Biochemist: The target is a pyridoxamine 5'-phosphate oxidase N-terminal domain-containing protein from Actinomycetes.

Target sequence: MTDDAVAAVIRASYVLLTTFKRDGSAVATPVWAVGDEAGLLIWTPRDTGKVKRIRRSGRVTVAPCTMRGRPTGAAVDAIAKILDTSGTLRVQEAMGRKYGWVGRTLLTLAVRRAGQDAVTGIRVDFVR

Starting minibinder: MEEVFEMLEKLVDENPGTSDEEVFEKALRLLEEMKKKGLISEKVYKEFVKMLKFLFDFFYGDN

Co-folded model of the target and the binder:
């Protein structure tokens, strides 16, 4: 893992998050992300396979990607943690600051339709 | 901006039993009409559409 690879992930709007099934096979999913000073914050639906996999094992990889999930930089190892409600709200606030009024509008409406309990934040800390 | 938010909010609130796919398609159509009426620019329209498609795939795509 290099500082340049970590910096690229932190700057990215879309990150390819790879989580692992019990049998070790990888599942790669593009996610909406925002950088925090030394880590990464992710916003995602709660009732998904990636959340279940992270609850079992926090070991993940992350890489910058296009909106469609094509990697644009090196994957780095990281530890992911599912956040509680207050942590999830802080991720939503950070997302709103990064993506402007268009992003805030869509985020607000997605939560209004799905319910606040249908989504969760994820904190990603890089492995030294 | 407030008008754009309110129009989209109304669409969401008026379709509680509608499938997410149908609501997504209605939202795309509404955004196109807003552009035609001059409520949003072509640039803002494209940004909305791009993010809306990502959110739909994100919530209801393979995870």

Structural biologist: Every structure and binding outcome here is computed, not measured.

Biochemist: The first variant changes the binder's methionine 1 to proline and phenylalanine 59 to methionine. Is that predicted to help or harm the complex?

Structural biologist: To help, so this becomes the working design. Pro1 keeps methionine's contact with the target's Trp101. Phe59 lies against the target's Trp43, Pro45 and Val119, whereas Met59 only grazes Pro45, and the binder's Leu55 shifts from Trp32 to Trp43. These contacts don't explain the gain, and neither substitution can be credited alone.

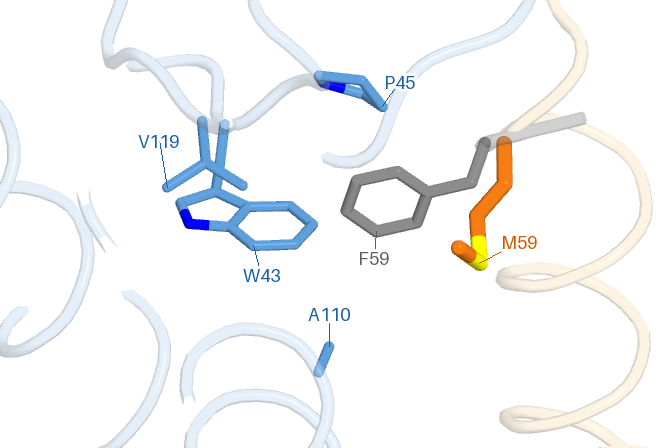
Phenylalanine 59 to methionine near Trp43, Pro45, Ala110 and Val119, with the old side chain gray, the new one orange and target residues blue. Each close-up shows one of several predicted models, with close polar atoms joined by dashes; the description keeps to bonds found in a majority of the models.

Biochemist: Should leucine 8 to tryptophan bind worse than the working design?

Structural biologist: Yes, far worse by prediction. Leu8, in the first helix, rests on the target's Leu109. With tryptophan, no reliable binding arrangement emerges, suggesting that its large ring doesn't fit between the helices.

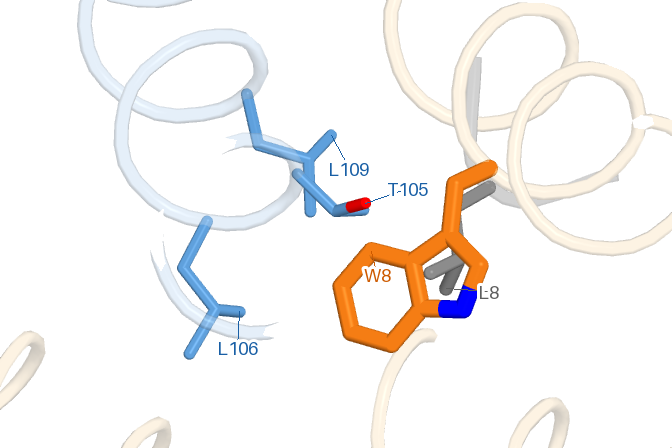
Leucine 8 to tryptophan, with the target's Thr105, Leu106 and Leu109.

Biochemist: Which way does predicted binding move with glutamate 47 to isoleucine plus aspartate 62 to leucine?

Structural biologist: Downward. Ile47, in the third helix, still meets the target's Val102, but the binder's Met51 loses its contact there. In the tail, Asp62 brushes the target's Thr48, Gly49 and Lys50, while Leu62 finds no lasting partner. Both substitutions trade charge for hydrophobicity without adding contacts, and either could be responsible.

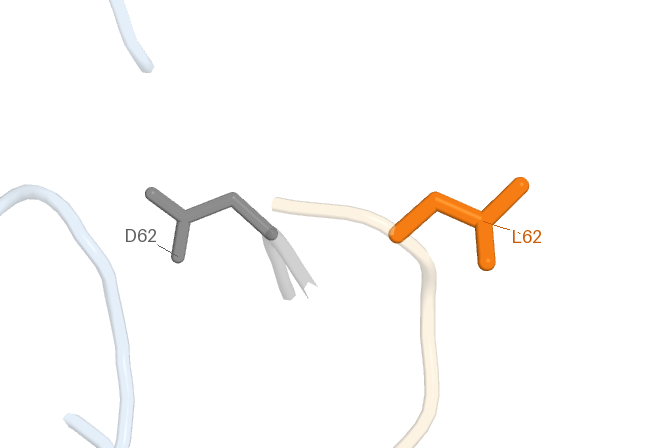
Aspartate 62 to leucine, with the old binder laid onto the new pose and no target residue close enough to draw.

Biochemist: Is a gain, a loss or no change expected from aspartate 13 to tyrosine with lysine 50 to leucine?

Structural biologist: A large loss. The binder's Asp13 forms a salt bridge with the target's Arg112, and its Lys50 lies against the target's Met67. The variant has no dependable pose. Tyrosine cannot supply that charge pair, which may matter, but this variant doesn't separate the substitutions.

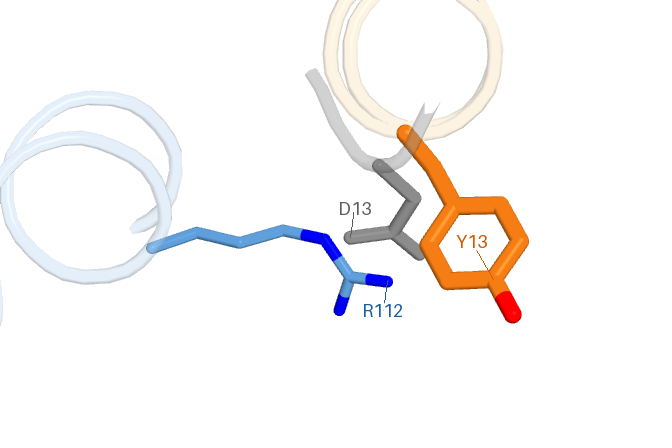
Aspartate 13 to tyrosine, with the target's Arg112.

Biochemist: True or false: glutamate 9 to aspartate is predicted to bind less tightly.

Structural biologist: True. Glu9 rests against the target's Leu109 and Arg112 and forms a salt bridge with the arginine. Asp9 keeps the bridge and the Leu109 contact but loses the packing against Arg112. Glutamate's extra methylene seems to matter, beyond its charge.

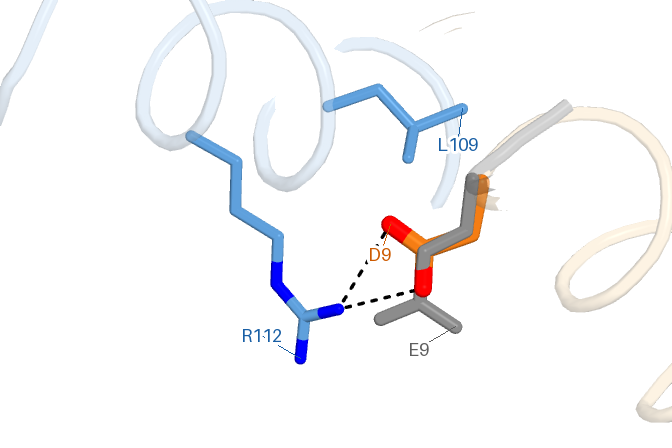
Glutamate 9 to aspartate, with the target's Leu109 and Arg112.

Biochemist: Does phenylalanine 5 to threonine help or harm the modelled complex?

Structural biologist: Neither; it is roughly neutral, and Phe5 stays. The ring covers the target's Thr105, Thr108 and Leu109. Threonine reaches only Thr105 but hydrogen-bonds to it, while the binder's Val12 and Asp13 gain packing against Arg112. Those additions may offset the lost coverage.

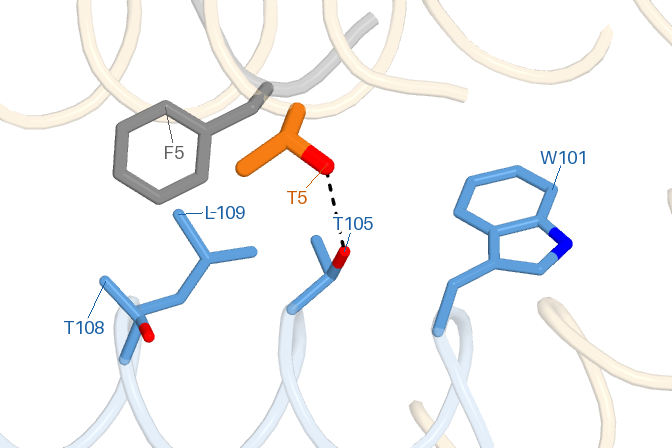
Phenylalanine 5 to threonine, with the target's Trp101, Thr105, Thr108 and Leu109.

Biochemist: Should we expect weaker binding from lysine 50 to leucine alone?

Structural biologist: Yes, it is predicted to be weaker. Both side chains touch the target's Met67, so the contacts don't explain why. The loss is smaller than when Tyr13 accompanies it, suggesting that the tyrosine adds harm of its own in that pair.

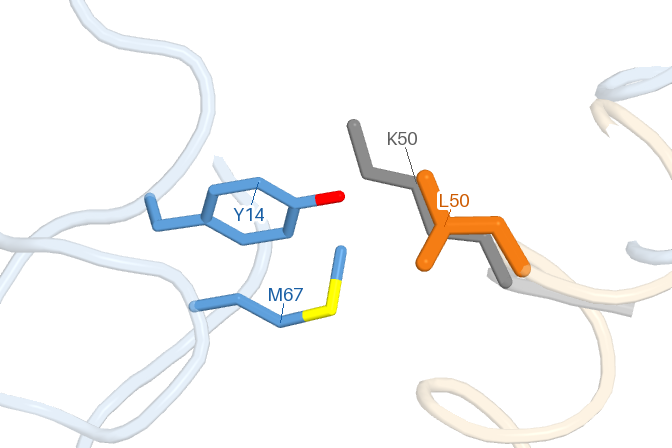
Lysine 50 to leucine, with the target's Tyr14 and Met67.

Biochemist: In which direction do phenylalanine 5 to tyrosine and leucine 8 to aspartate take predicted binding?

Structural biologist: Steeply downward. Phe5 and Leu8 both lean on the target's Leu109, and the variant can't be placed with confidence. Burying a carboxylate against leucine would be costly, so I suspect Asp8, though tyrosine's added hydroxyl could contribute.

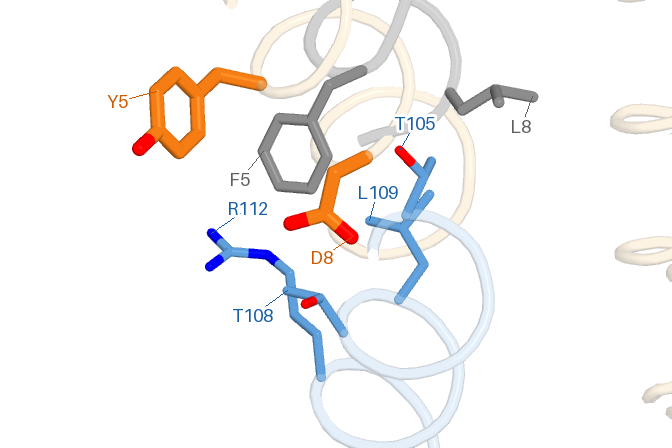
Leucine 8 to aspartate and phenylalanine 5 to tyrosine, laid onto the earlier design's pose, with the target's Thr105, Thr108, Leu109 and Arg112.

Biochemist: Lysine 50 to valine with phenylalanine 54 to valine: a computed gain, loss or no change?

Structural biologist: A loss. Val50 only skims the target's Tyr14 and Met67. Val54 keeps phenylalanine's contacts with Tyr14, Trp32 and Met67 but no longer reaches Val31. Although the binder's Phe58 picks up Trp32, the shorter side chains probably cover this hydrophobic surface less fully.

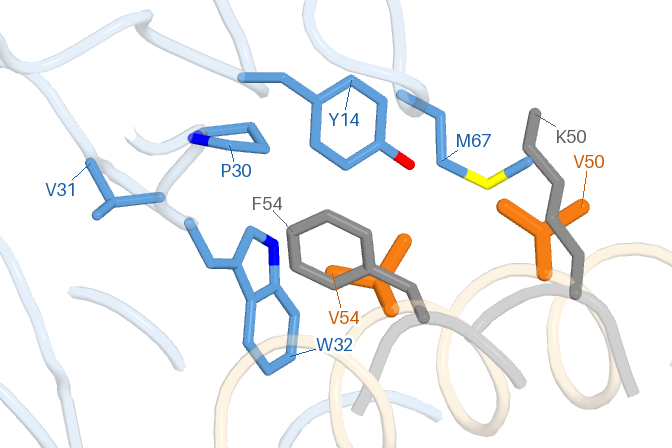
Phenylalanine 54 to valine and lysine 50 to valine, with the target's Tyr14, Pro30, Val31, Trp32 and Met67.

Biochemist: True or false: phenylalanine 48 to isoleucine with methionine 51 to leucine weakens predicted binding.

Structural biologist: True, and greatly. Phe48 sits against the target's Trp101, Val102, Thr105 and Leu106, and Met51 against Trp32, Tyr99, Val102 and Gly103. The variant yields no trustworthy complex. Both replacements are hydrophobic but branched, so shape probably matters at one or both positions.

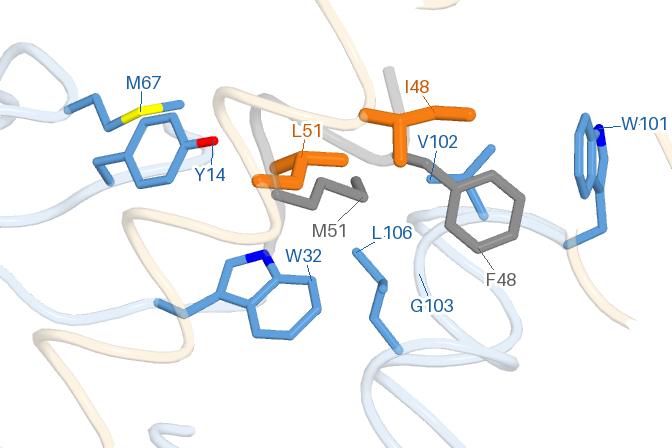
Methionine 51 to leucine and phenylalanine 48 to isoleucine, with target residues including Trp32, Trp101, Val102 and Leu106.

Biochemist: Is aspartate 62 to serine expected to be helpful or harmful?

Structural biologist: Neither, so Asp62 stays. Serine loses aspartate's faint contacts with the target's Thr48, Gly49 and Lys50, which apparently contribute little.

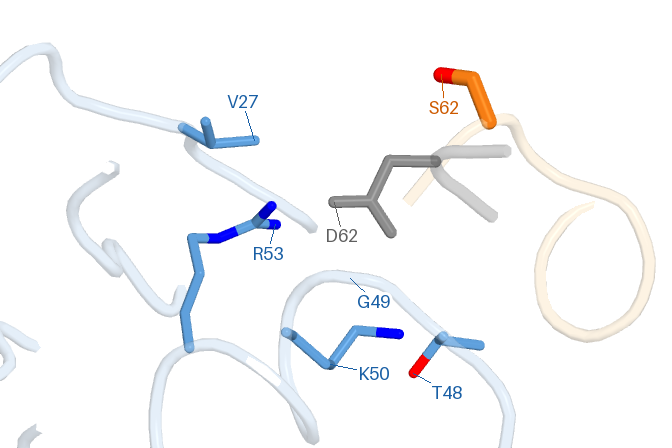
Aspartate 62 to serine, with target residues including Thr48, Gly49 and Lys50.

Biochemist: Would phenylalanine 5 to leucine with phenylalanine 48 to glycine bind worse?

Structural biologist: Yes, much worse in the prediction, which finds no convincing pose. Both rings normally press on the target helix around Thr105. Since position 5 tolerates threonine, Gly48 is the likelier cause: it removes a broadly packed side chain and may destabilize the binder's helix. Neither substitution is tested alone, however.

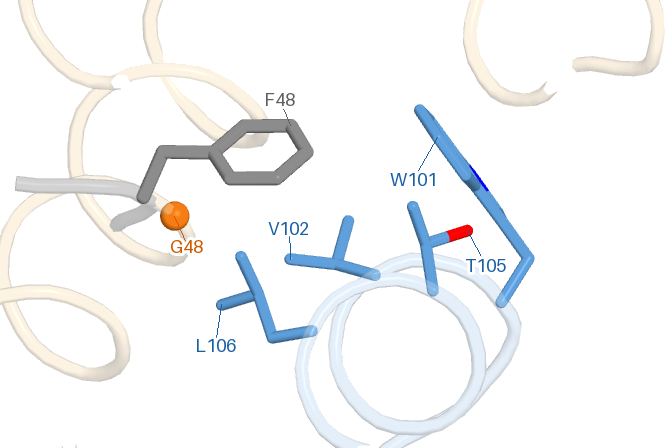
Phenylalanine 48 to glycine, with the target's Trp101, Val102, Thr105 and Leu106.

Biochemist: Which way does modelled binding go with leucine 8 to methionine and asparagine 15 to glutamate?

Structural biologist: Down. Leucine's firm contact with the target's Leu109 gives way to light touches on Thr105, Leu106 and Leu109. In the binder's loop, the backbone hydrogen bond from position 15 to the target's Arg113 disappears, and glutamate finds no steady partner. The binder's Val12 gains Leu109, but Met51 loses Val102. Either substitution could be loosening the fit.

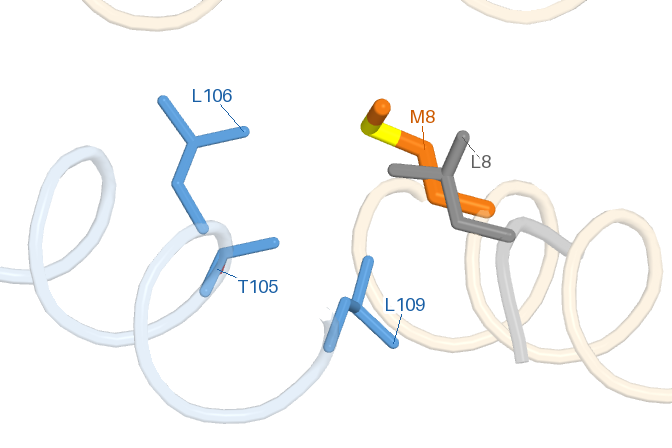
Leucine 8 to methionine, with the target's Thr105, Leu106 and Leu109.

Biochemist: Gain, loss or no change in the prediction for leucine 55 to phenylalanine?

Structural biologist: Loss. Leu55 nestles against the target's Trp43 and Ala110. Phenylalanine keeps both and adds Trp32, Leu106 and Leu107, but the binder's Leu52 loses Leu106. The ring may disturb neighboring packing even as it touches more of the target.

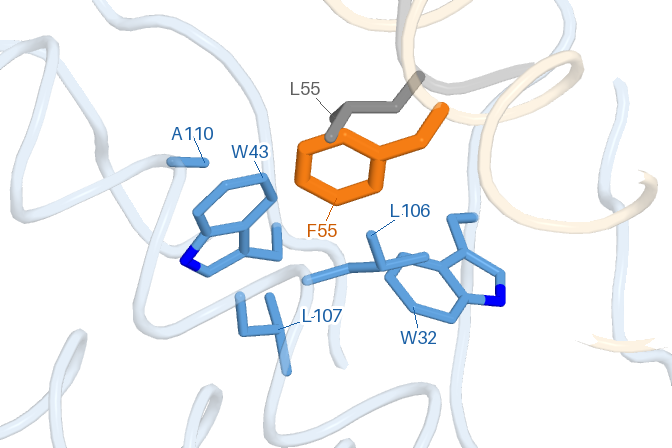
Leucine 55 to phenylalanine, with the target's Trp32, Trp43, Leu106, Leu107 and Ala110.

Biochemist: True or false: aspartate 62 to glutamate lowers computed affinity.

Structural biologist: False; it is roughly equal, and the substitution isn't kept. Where aspartate makes only glancing contact, glutamate reaches the target's Thr29 and forms a salt bridge with the target's Lys50. Such a bridge from a presumably mobile, exposed tail may be worth little.

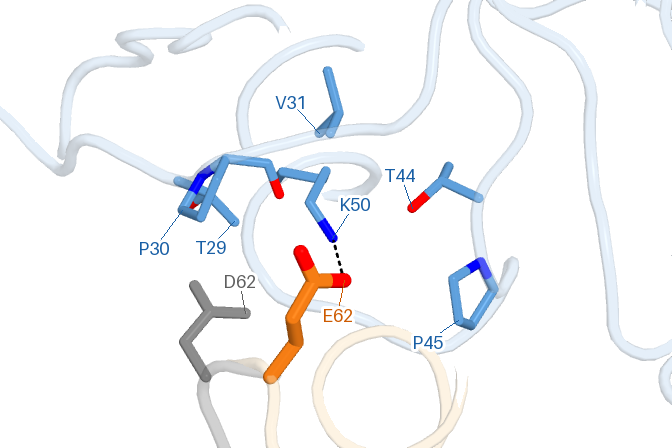
Aspartate 62 to glutamate, with the old binder laid onto the new pose and target residues including Thr29 and Lys50.

Biochemist: Do valine 44 to tyrosine and leucine 55 to tyrosine help or harm predicted binding?

Structural biologist: They harm it severely. Val44 touches the target's Trp101, and Leu55 touches Trp43 and Ala110. With the tyrosines, no pose is credible. Crowding at 55 would fit the phenylalanine result, but Tyr44 may share the blame.

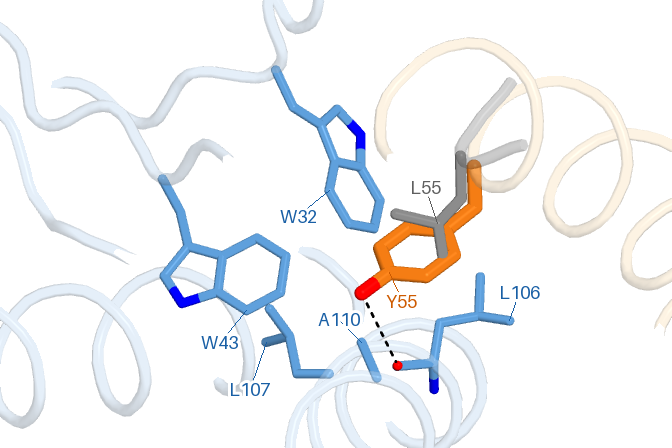
Leucine 55 to tyrosine, with the target's Trp32, Trp43, Leu106, Leu107 and Ala110.

Biochemist: Should phenylalanine 58 to glutamine bind worse than the working design?

Structural biologist: No, it is predicted to bind better, and it becomes the working design. Although well packed in the starting binder, Phe58 by now only grazes the target's Pro30 and Pro45. Glutamine hydrogen-bonds to the backbone of Pro30, on a target strand. A specific polar contact seems to serve better here than a loosely seated ring.

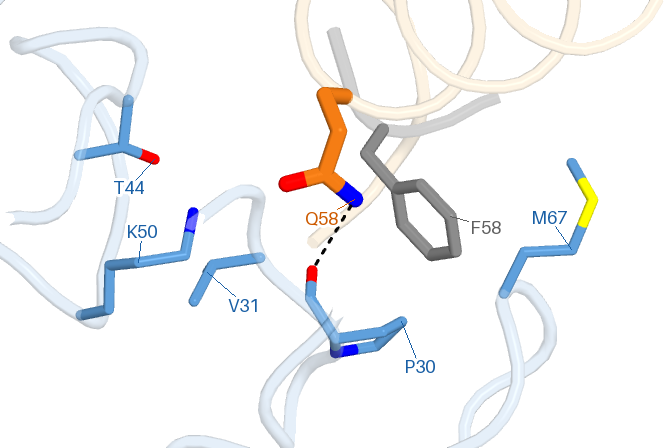
Phenylalanine 58 to glutamine, with target residues including Pro30, Val31 and Thr44.

Biochemist: Does aspartate 62 to asparagine shift predicted binding up or down?

Structural biologist: Neither, so Asp62 remains. In this design neither side chain holds a steady contact with the target, and removing the charge appears unimportant.

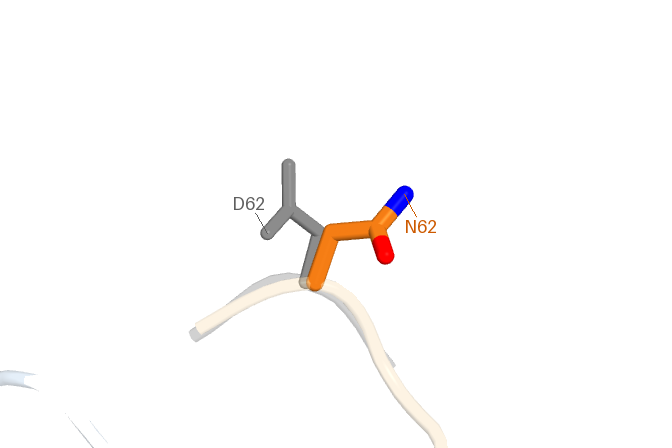
Aspartate 62 to asparagine, with no target residue close enough to draw.

Biochemist: Which design is best overall?

Structural biologist: The one carrying methionine 1 to proline, phenylalanine 59 to methionine and phenylalanine 58 to glutamine. It is predicted to bind far better than the start, with a confidently modelled interface in which Met59 now settles against the target's Trp43, Pro45 and Val119.

Final sequence: PEEVFEMLEKLVDENPGTSDEEVFEKALRLLEEMKKKGLISEKVYKEFVKMLKFLFDQMYGDN

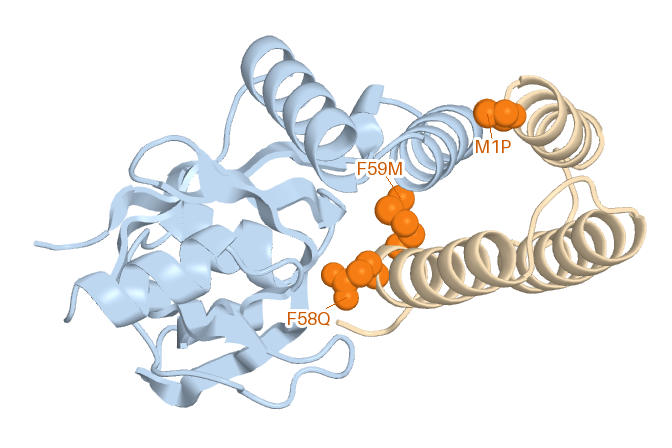
The whole final complex, with the target pale blue, the binder pale orange and side chains that differ from the start as orange spheres.

Biochemist: What does this target want from a binder?

Structural biologist: The predictions favor closely fitted hydrophobic side chains along the target's helical surface from Trp101 to Ala110 and the neighboring strands. On the binder, that means leucine at 8 and 55 and, on evidence from paired substitutions, Phe48, Met51 and Phe54. Pro1 and Met59 are favored as a pair.

Around that core, they favor polar groups with enough reach: Glu9 and Asp13 for the target's Arg112, and Gln58 for its Pro30 backbone. The target's Arg113 is held by the binder's Asp20 and backbone hydrogen bonds at 15 and 18. Position 50 prefers lysine to leucine, position 5 accepts phenylalanine or threonine, and position 62 tolerates several polar residues.

They disfavor aromatic bulk at 8 or 55, a shorter acid at 9 and, less certainly, a charge at 8, tyrosine at 13 or loss of the ring at 48. Extra contacts alone don't ensure better predicted binding.